Side-chain replacements in a minibinder against the ATP synthase epsilon chain

The target was the epsilon chain of a bacterial ATP synthase, a subunit of the enzyme's central stalk. Its site was a largely hydrophobic face of β-strands and adjoining loops, with acidic side chains among them. The binder, a 70-residue minibinder, lay against this face with two helices.

Target sequence: MSNVINFELVSPAAKLVSESMYMVEVPGDDGAFGVAVGHCSLVSSLRAGVVRLHKEQGTSDVREIFIAGGFADVTAESCTILAEEAIDVKDLNKESLEQHLSDLAEDLEMSEETEDKLRVQAKITLTQAKLNAVSA

Starting binder sequence: SEEERFKRLEKKYKEYDDFLEELIKDLKDSGDDSEEVKERIEFIEEYQKMFYKIYKRILMNYENYLKSQQ

The predicted pose of the binder on its target:
């Protein structure tokens, strides 16, 4: 029996990952959890955060992918993440995110309707989560 | 509560599914019949099918939870 699971990470824009993994760390709504071969079947909603991919046991080479939220479908042999947005953490640009956050702060101050404020706040929250991921 | 958590998940699913439908419709209405656009539509439709399968499992799990609470 192999010590790997079939892992897929898919967004509406692309399938970012489709390969075997020893273990995957997933940002569940109730806290981060690990998935490896033999995990019980479950479906979990995911918060914005970082998925960490371990290709081999004990590896120091861990691939990190930011997701904006989504769902995880887990079985004993597989894990599929359907993400709303996904980007490799190494592709995030800190300076661009800081500028975007500044622009959004201005947009929030100029908003007057409650629905507009909520939309802008959600974008601020997402941009801050990306900044947190790249600054870790 | 489990009920509030389920309602939040249901709302999240429906809002995002509506967004995906709008995106597909806009691509189909664009007048661009290139293979690139056709492949884009097909990819989003496959994503939508996977998303629906996950939602069905969420529904089933919630229904089983309710039965266990009677």
């Amino acid at each position: 029996m192999s010590n790997v699971i079939n892992f897929e990470l898919v967004s509406p824009a692309a399938k970012l990952v489709s390969e075997s993994m020893y273990m995957v760390e997933v940002p569940g709504d109730d806290g981060a959890f690990g998935v490896a071969v033999g995990h019980c079947s479950l479906v979990s909603s995911l918060r914005a955060g970082v998925v960490r991919l371990h290709k081999e046991q004990g590896t120091s080479d861990v691939r990190e992918i930011f997701i904006a939220g989504g769902f995880a479908d887990v079985t004993a042999e597989s894990c599929t993440i359907l993400a709303e947005e996904a980007i490799d953490v190494k592709d995030l640009n800190k300076e661009s995110l800081e500028q975007h956050l500044s622009d959004l702060a201005e947009d929030l101050e100029m908003s007057e309707e409650t629905e507009d404020k909520l939309r802008v706040q959600a974008k601020i929250t997402l941009t801050q989560a990306k900044l947190n991921a790249v600054s870790a | 509560s489990e009920e509030e958590r389920f309602k939040r998940l249901e709302k999240k699913y429906k809002e995002y599914d509506d967004f995906l439908e709008e995106l597909i419709k806009d691509l189909k209405d664009s007048g661009d019949d290139s293979e690139e656009v056709k492949e884009r539509i097909e990819f989003i439709e496959e994503y939508q099918k996977m998303f629906y399968k996950i939602y069905k499992r969420i529904l089933m799990n919630y229904e089983n939870y309710l039965k266990s609470q009677q």

All structures and changes in binding were computed by a model that assessed predicted interfaces, and none was measured. At each step, a script made one or more replacements in the running best, and the variant was compared with it.

The first step put leucine in place of the binder's Arg40 and histidine in place of Phe43, and predicted binding was about the same. Leu40 lost the arginine's hydrogen bond to the backbone of target Pro12. His43 still lay against the target from Pro12 to Lys15 and added hydrogen bonds to the backbone of Ser11 and Ala14, which may have compensated. Neither replacement was kept.

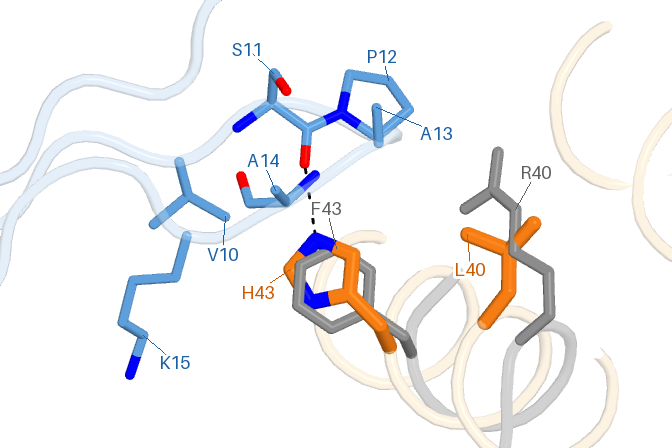
Histidine in place of Phe43 and leucine in place of Arg40, with old side chains gray, new ones orange and target residues Val10 to Lys15 blue. These views use one predicted model apiece and draw its polar contacts as dashes; some don't hold up in repeat predictions, and the text doesn't count them.

With threonine in place of Ile54 and proline in place of Arg57, the design ranked lower. Ile54 had covered target Phe71, Asp73 and Leu82, whereas threonine only grazed Asp73. Proline gave up the salt bridge to that aspartate and may also have disturbed the second helix, but the two replacements could not be judged separately.

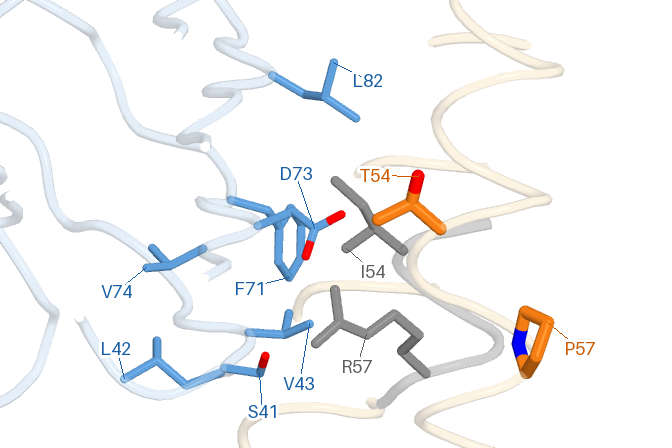
Threonine in place of Ile54 and proline in place of Arg57, near target Val43, Phe71, Asp73 and Leu82.

Valine in place of Phe43, together with proline in place of Tyr47, gave a large predicted loss. Both aromatic rings had rested on target Val10 and Pro12, and the tyrosine had also hydrogen-bonded to the backbone of target Ala83. The variant could not be placed reliably on the target, so its contacts were unknown. Removal of the rings and a proline within the helix were both plausible causes.

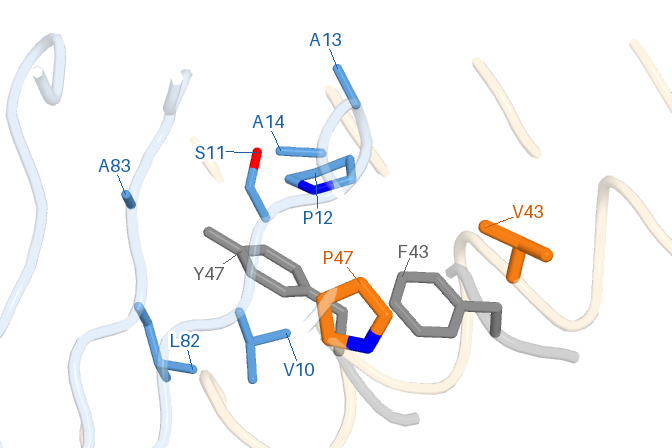
Proline in place of Tyr47 and valine in place of Phe43, near target Val10, Pro12, Leu82 and Ala83.

The fourth step put arginine in place of Phe19, and predicted binding was far stronger. The phenylalanine had made no lasting contact with the target, while arginine formed a salt bridge with target Glu84. Binder Arg5 also gained a hydrogen bond to the backbone of target Val43. Pairing a long, positive side chain with an acidic loop residue probably explained the gain, and this variant became the running best.

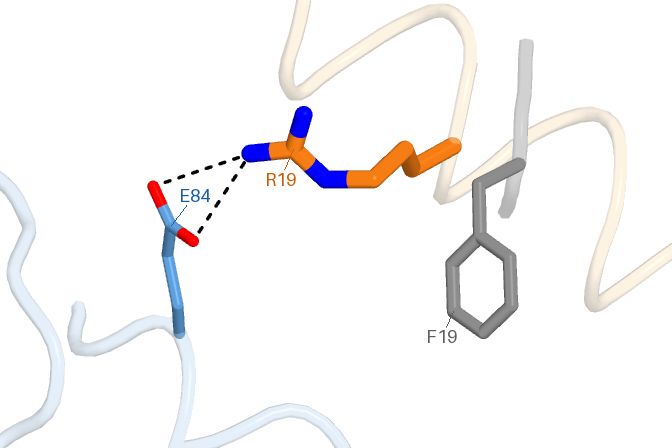
Arginine in place of Phe19, beside target Glu84.

Glutamate in place of Phe43 was expected to reduce affinity. The ring had spread over target Val10, Pro12, Ala13 and Ala14, but glutamate merely brushed Pro12. A flexible, charged side chain seemed a poor match for this nonpolar turn, and Phe43 stayed.

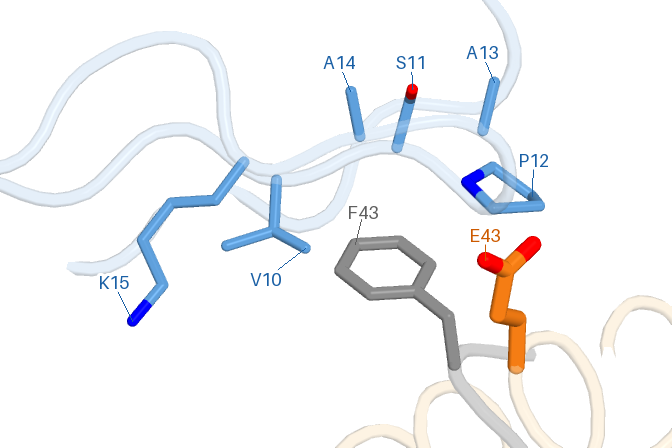
Glutamate in place of Phe43, beside target residues Val10 to Lys15.

Next came alanine in place of Ile58 and leucine in place of Asn61, a pair that ranked higher. Alanine kept contact with target Val43 but no longer reached Phe71, which binder Ile54 also left. Where the asparagine had hardly met the target, leucine settled against target Ser41 and Leu42, and binder Arg57 gained a hydrogen bond to the backbone of target Val74. Either replacement could have been responsible, and both were carried forward.

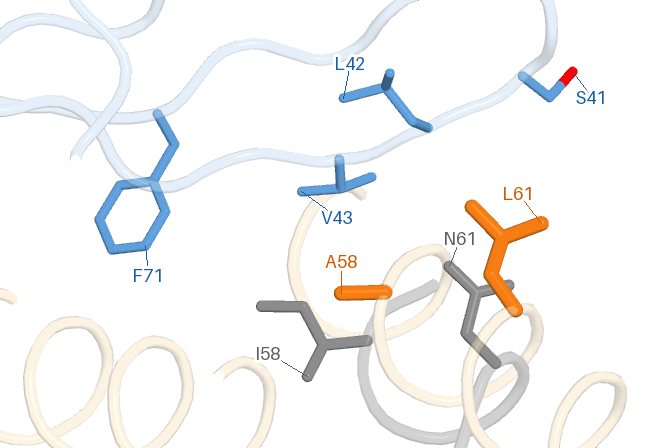
Alanine in place of Ile58 and leucine in place of Asn61, with target Ser41, Leu42, Val43 and Phe71.

Methionine in place of Arg57 made predicted binding far weaker. It still touched target Val43, but lost the salt bridge to Asp73 and the hydrogen bond to the Val74 backbone. This suggested that nonpolar contact alone was insufficient here, and that the target's aspartate needed a polar partner.

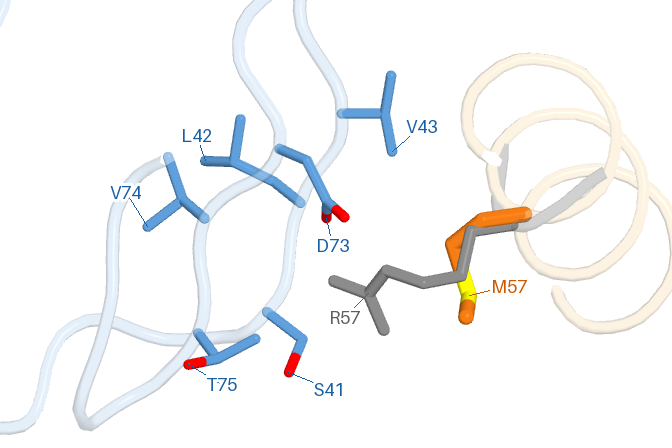
Methionine in place of Arg57, near target Val43, Asp73 and Val74.

The eighth step, leucine in place of Phe51, was predicted to be helpful. Both side chains lay against target Phe71 and Leu82, so the local contacts did not explain the difference. Elsewhere, binder Arg8 gained a salt bridge with target Asp29 and binder Leu9 reached target Ser44, while binder Leu20 left target Pro12. The smaller side chain may have let the helices settle differently. Leu51 joined the running best.

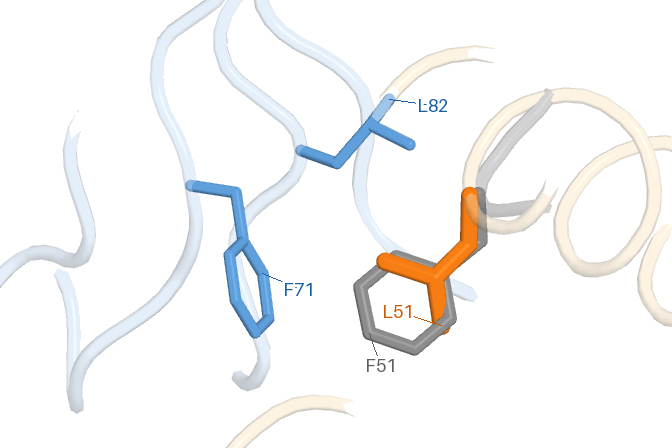
Leucine in place of Phe51, with target Phe71 and Leu82.

Histidine in place of Arg57 left the ranking essentially unchanged. The salt bridge and the bond to target Val74 disappeared, but histidine met target Val43 and hydrogen-bonded to Asp73. Set beside the methionine result, this implied that a polar bond to the aspartate mattered more than a full positive charge. Arg57 was retained.

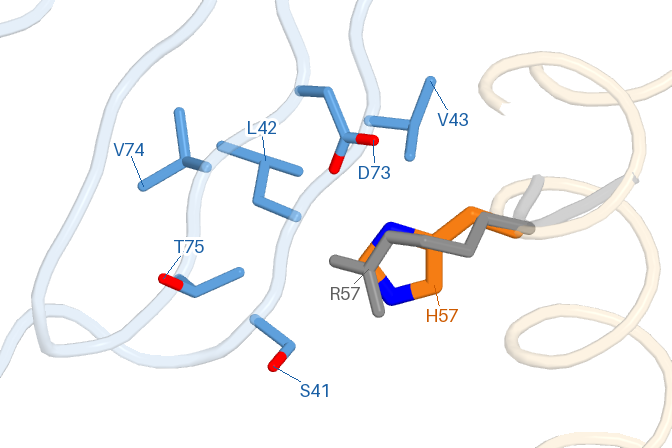
Histidine in place of Arg57, near target Val43, Asp73 and Val74.

Valine in place of Met50 was predicted to be harmless. The shorter, branched side chain touched target Leu82 as methionine had, so length appeared unimportant here. The running best kept Met50.

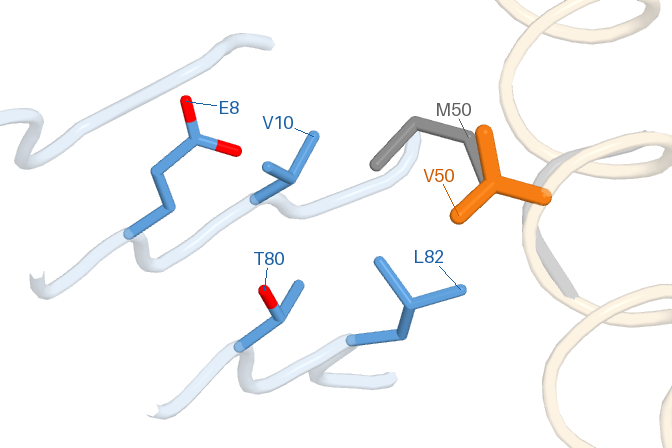
Valine in place of Met50, near target Val10, Thr80 and Leu82.

With leucine in place of Tyr16, predicted binding held level. Leucine preserved the contact with target Glu84, and binder Leu20 returned to target Pro12. The aromatic ring thus seemed dispensable, although the replacement was not adopted.

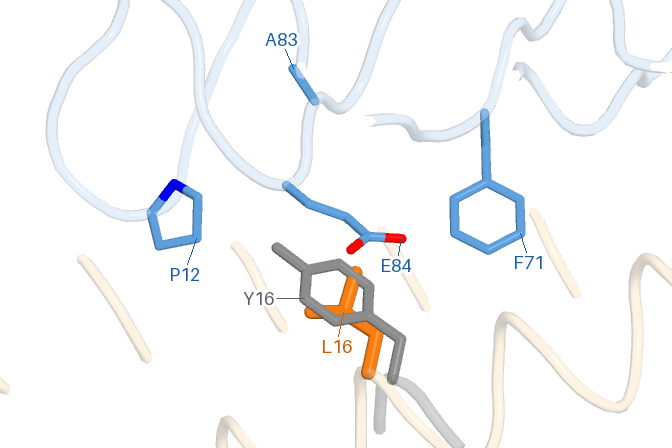
Leucine in place of Tyr16, with target Pro12, Phe71, Ala83 and Glu84.

The twelfth step combined arginine in place of Leu9 with threonine in place of Ile44, and the result was a predicted loss. Leu9 had spanned target Val43, Ser44, Ser45 and Phe71, whereas arginine offered only a hydrogen bond to the Val43 backbone. Binder Arg8 and Tyr13 also lost their respective contacts with target Asp29 and Phe71. Binder position 44 scarcely reached the target in either form, making the loss of Leu9 the likelier cause, though it was not tested alone.

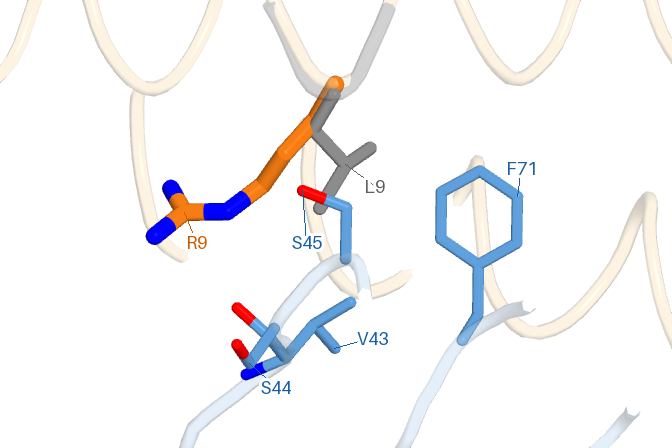
Arginine in place of Leu9, beside target Val43, Ser44, Ser45 and Phe71.

Leucine in place of Tyr16, now paired with isoleucine in place of Ala58, ranked lower. Leu16 again touched target Glu84, and Ile58 regained target Phe71, but binder Arg8 parted from target Asp29 and binder Leu9 from target Val43. Since Leu16 alone had been neutral, the result pointed to the isoleucine, whose bulk may have shifted the binder on the strands.

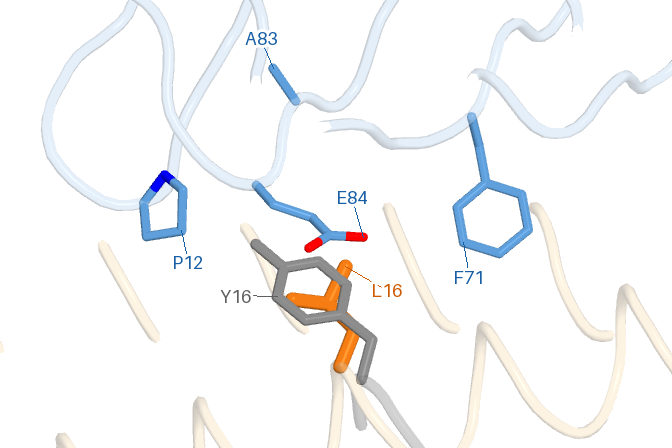
Leucine in place of Tyr16, near target Pro12, Phe71, Ala83 and Glu84.

Leucine in place of Arg5 and tyrosine in place of Lys12 produced no clear change in predicted affinity. Their salt bridges to target Asp30 and Asp29, respectively, were lost. The tyrosine instead lay across target Ser45, Gly70, Phe71 and Glu84, hydrogen-bonding to Glu84 and the Gly70 backbone. One set of interactions apparently offset the other, and the running best stood.

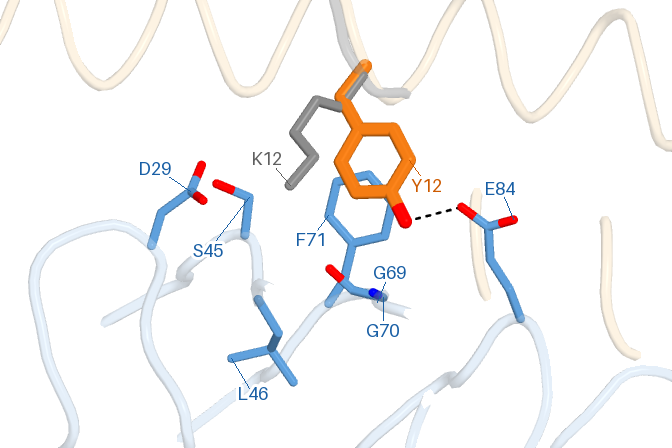
Tyrosine in place of Lys12, among target Asp29, Ser45, Gly70, Phe71 and Glu84.

Tryptophan in place of Ala58, with threonine in place of Leu61, was predicted to be harmful. For all its size, tryptophan touched only target Val43, as alanine had, and threonine surrendered the leucine's hold on target Ser41 and Leu42. Binder Leu9 also lost target Val43 and Ser44. Added bulk, lost packing or both could have accounted for the result.

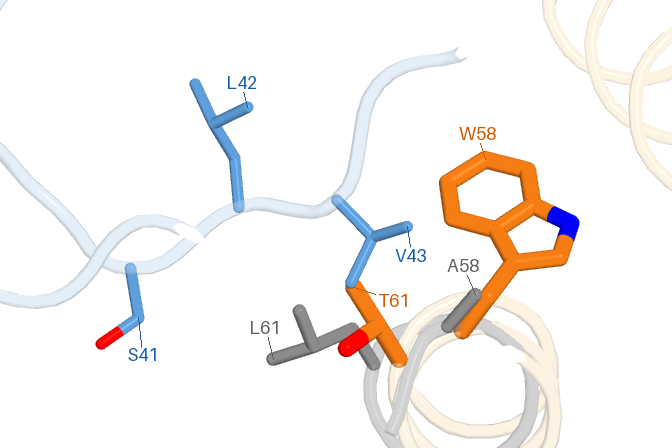
Threonine in place of Leu61 and tryptophan in place of Ala58, with target Ser41, Leu42 and Val43.

Predicted binding was weaker with glutamate in place of Tyr47. Glutamate still met target Ser11, Pro12 and Leu82, but lost Val10 and the hydrogen bond to the Ala83 backbone. Binder Tyr16 picked up a bond to that backbone without making good the loss, which suggested that a carboxylate was ill suited to this hydrophobic patch.

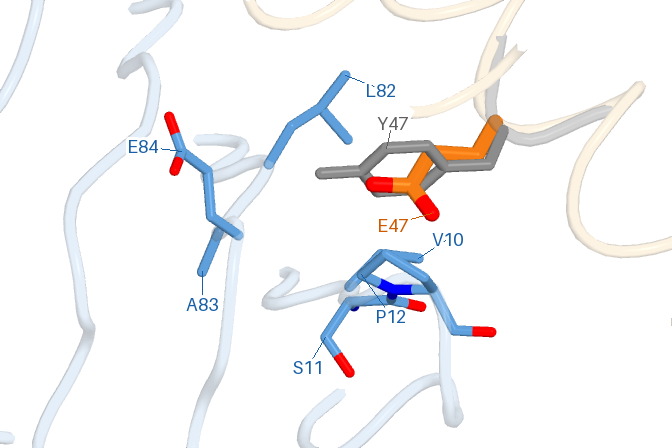
Glutamate in place of Tyr47, near target Val10, Pro12, Leu82 and Ala83.

Histidine in place of Met50 ranked about level with the running best and was not kept. Like methionine and valine, it rested on target Leu82, although binder Phe43 lost touch with target Ala13. The position appeared to accept quite different side chains.

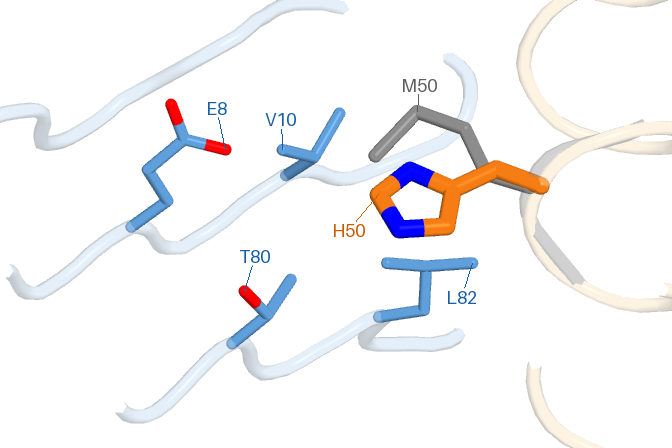
Histidine in place of Met50, near target Val10, Thr80 and Leu82.

The best design overall was the one reached at the eighth step, with arginine in place of Phe19, leucine in place of Phe51, alanine in place of Ile58 and leucine in place of Asn61. It ranked far higher than the starting design, and its interface was predicted with confidence.

Final binder sequence: SEEERFKRLEKKYKEYDDRLEELIKDLKDSGDDSEEVKERIEFIEEYQKMLYKIYKRALMLYENYLKSQQ

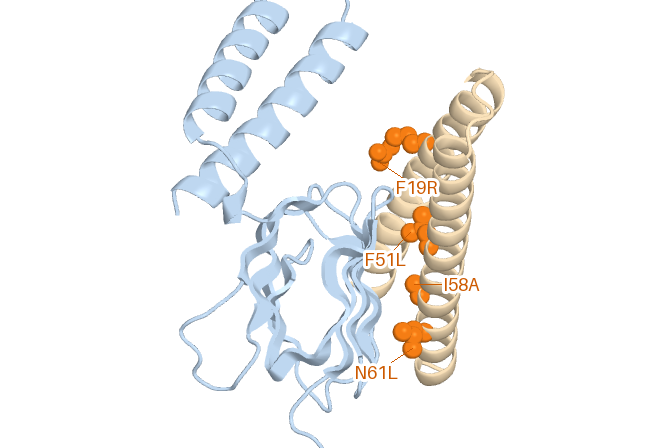
The whole final complex, with the target pale blue, the binder pale orange and the side chains that differ from the start as orange spheres.

Taken together, the predictions favored a hydrophobic center flanked by partners for the target's acidic residues. In the center, binder Leu9 covered the target strand from Val43 to Ser45, binder Leu51 and Ile54 met target Leu82, and rings at binder positions 43 and 47 covered the turn around target Pro12. Leucine was preferred to phenylalanine at binder position 51, and a small residue at 58 combined with leucine at 61 suited target Ser41 to Val43.

At the flanks, the predictions favored arginine at binder position 19 for target Glu84, and a hydrogen-bond donor, arginine or histidine, at 57 for target Asp73. Binder Arg5, Arg8 and Lys12 paired with target Asp29 and Asp30, although positions 5 and 12 tolerated a joint change, and 16 and 50 tolerated single ones. The choices to avoid in the binder were glutamate at 43 or 47 and methionine at 57. On the less certain evidence of paired replacements, the predictions also disfavored proline within the second helix, arginine at 9, bulk at 58 and threonine at 61.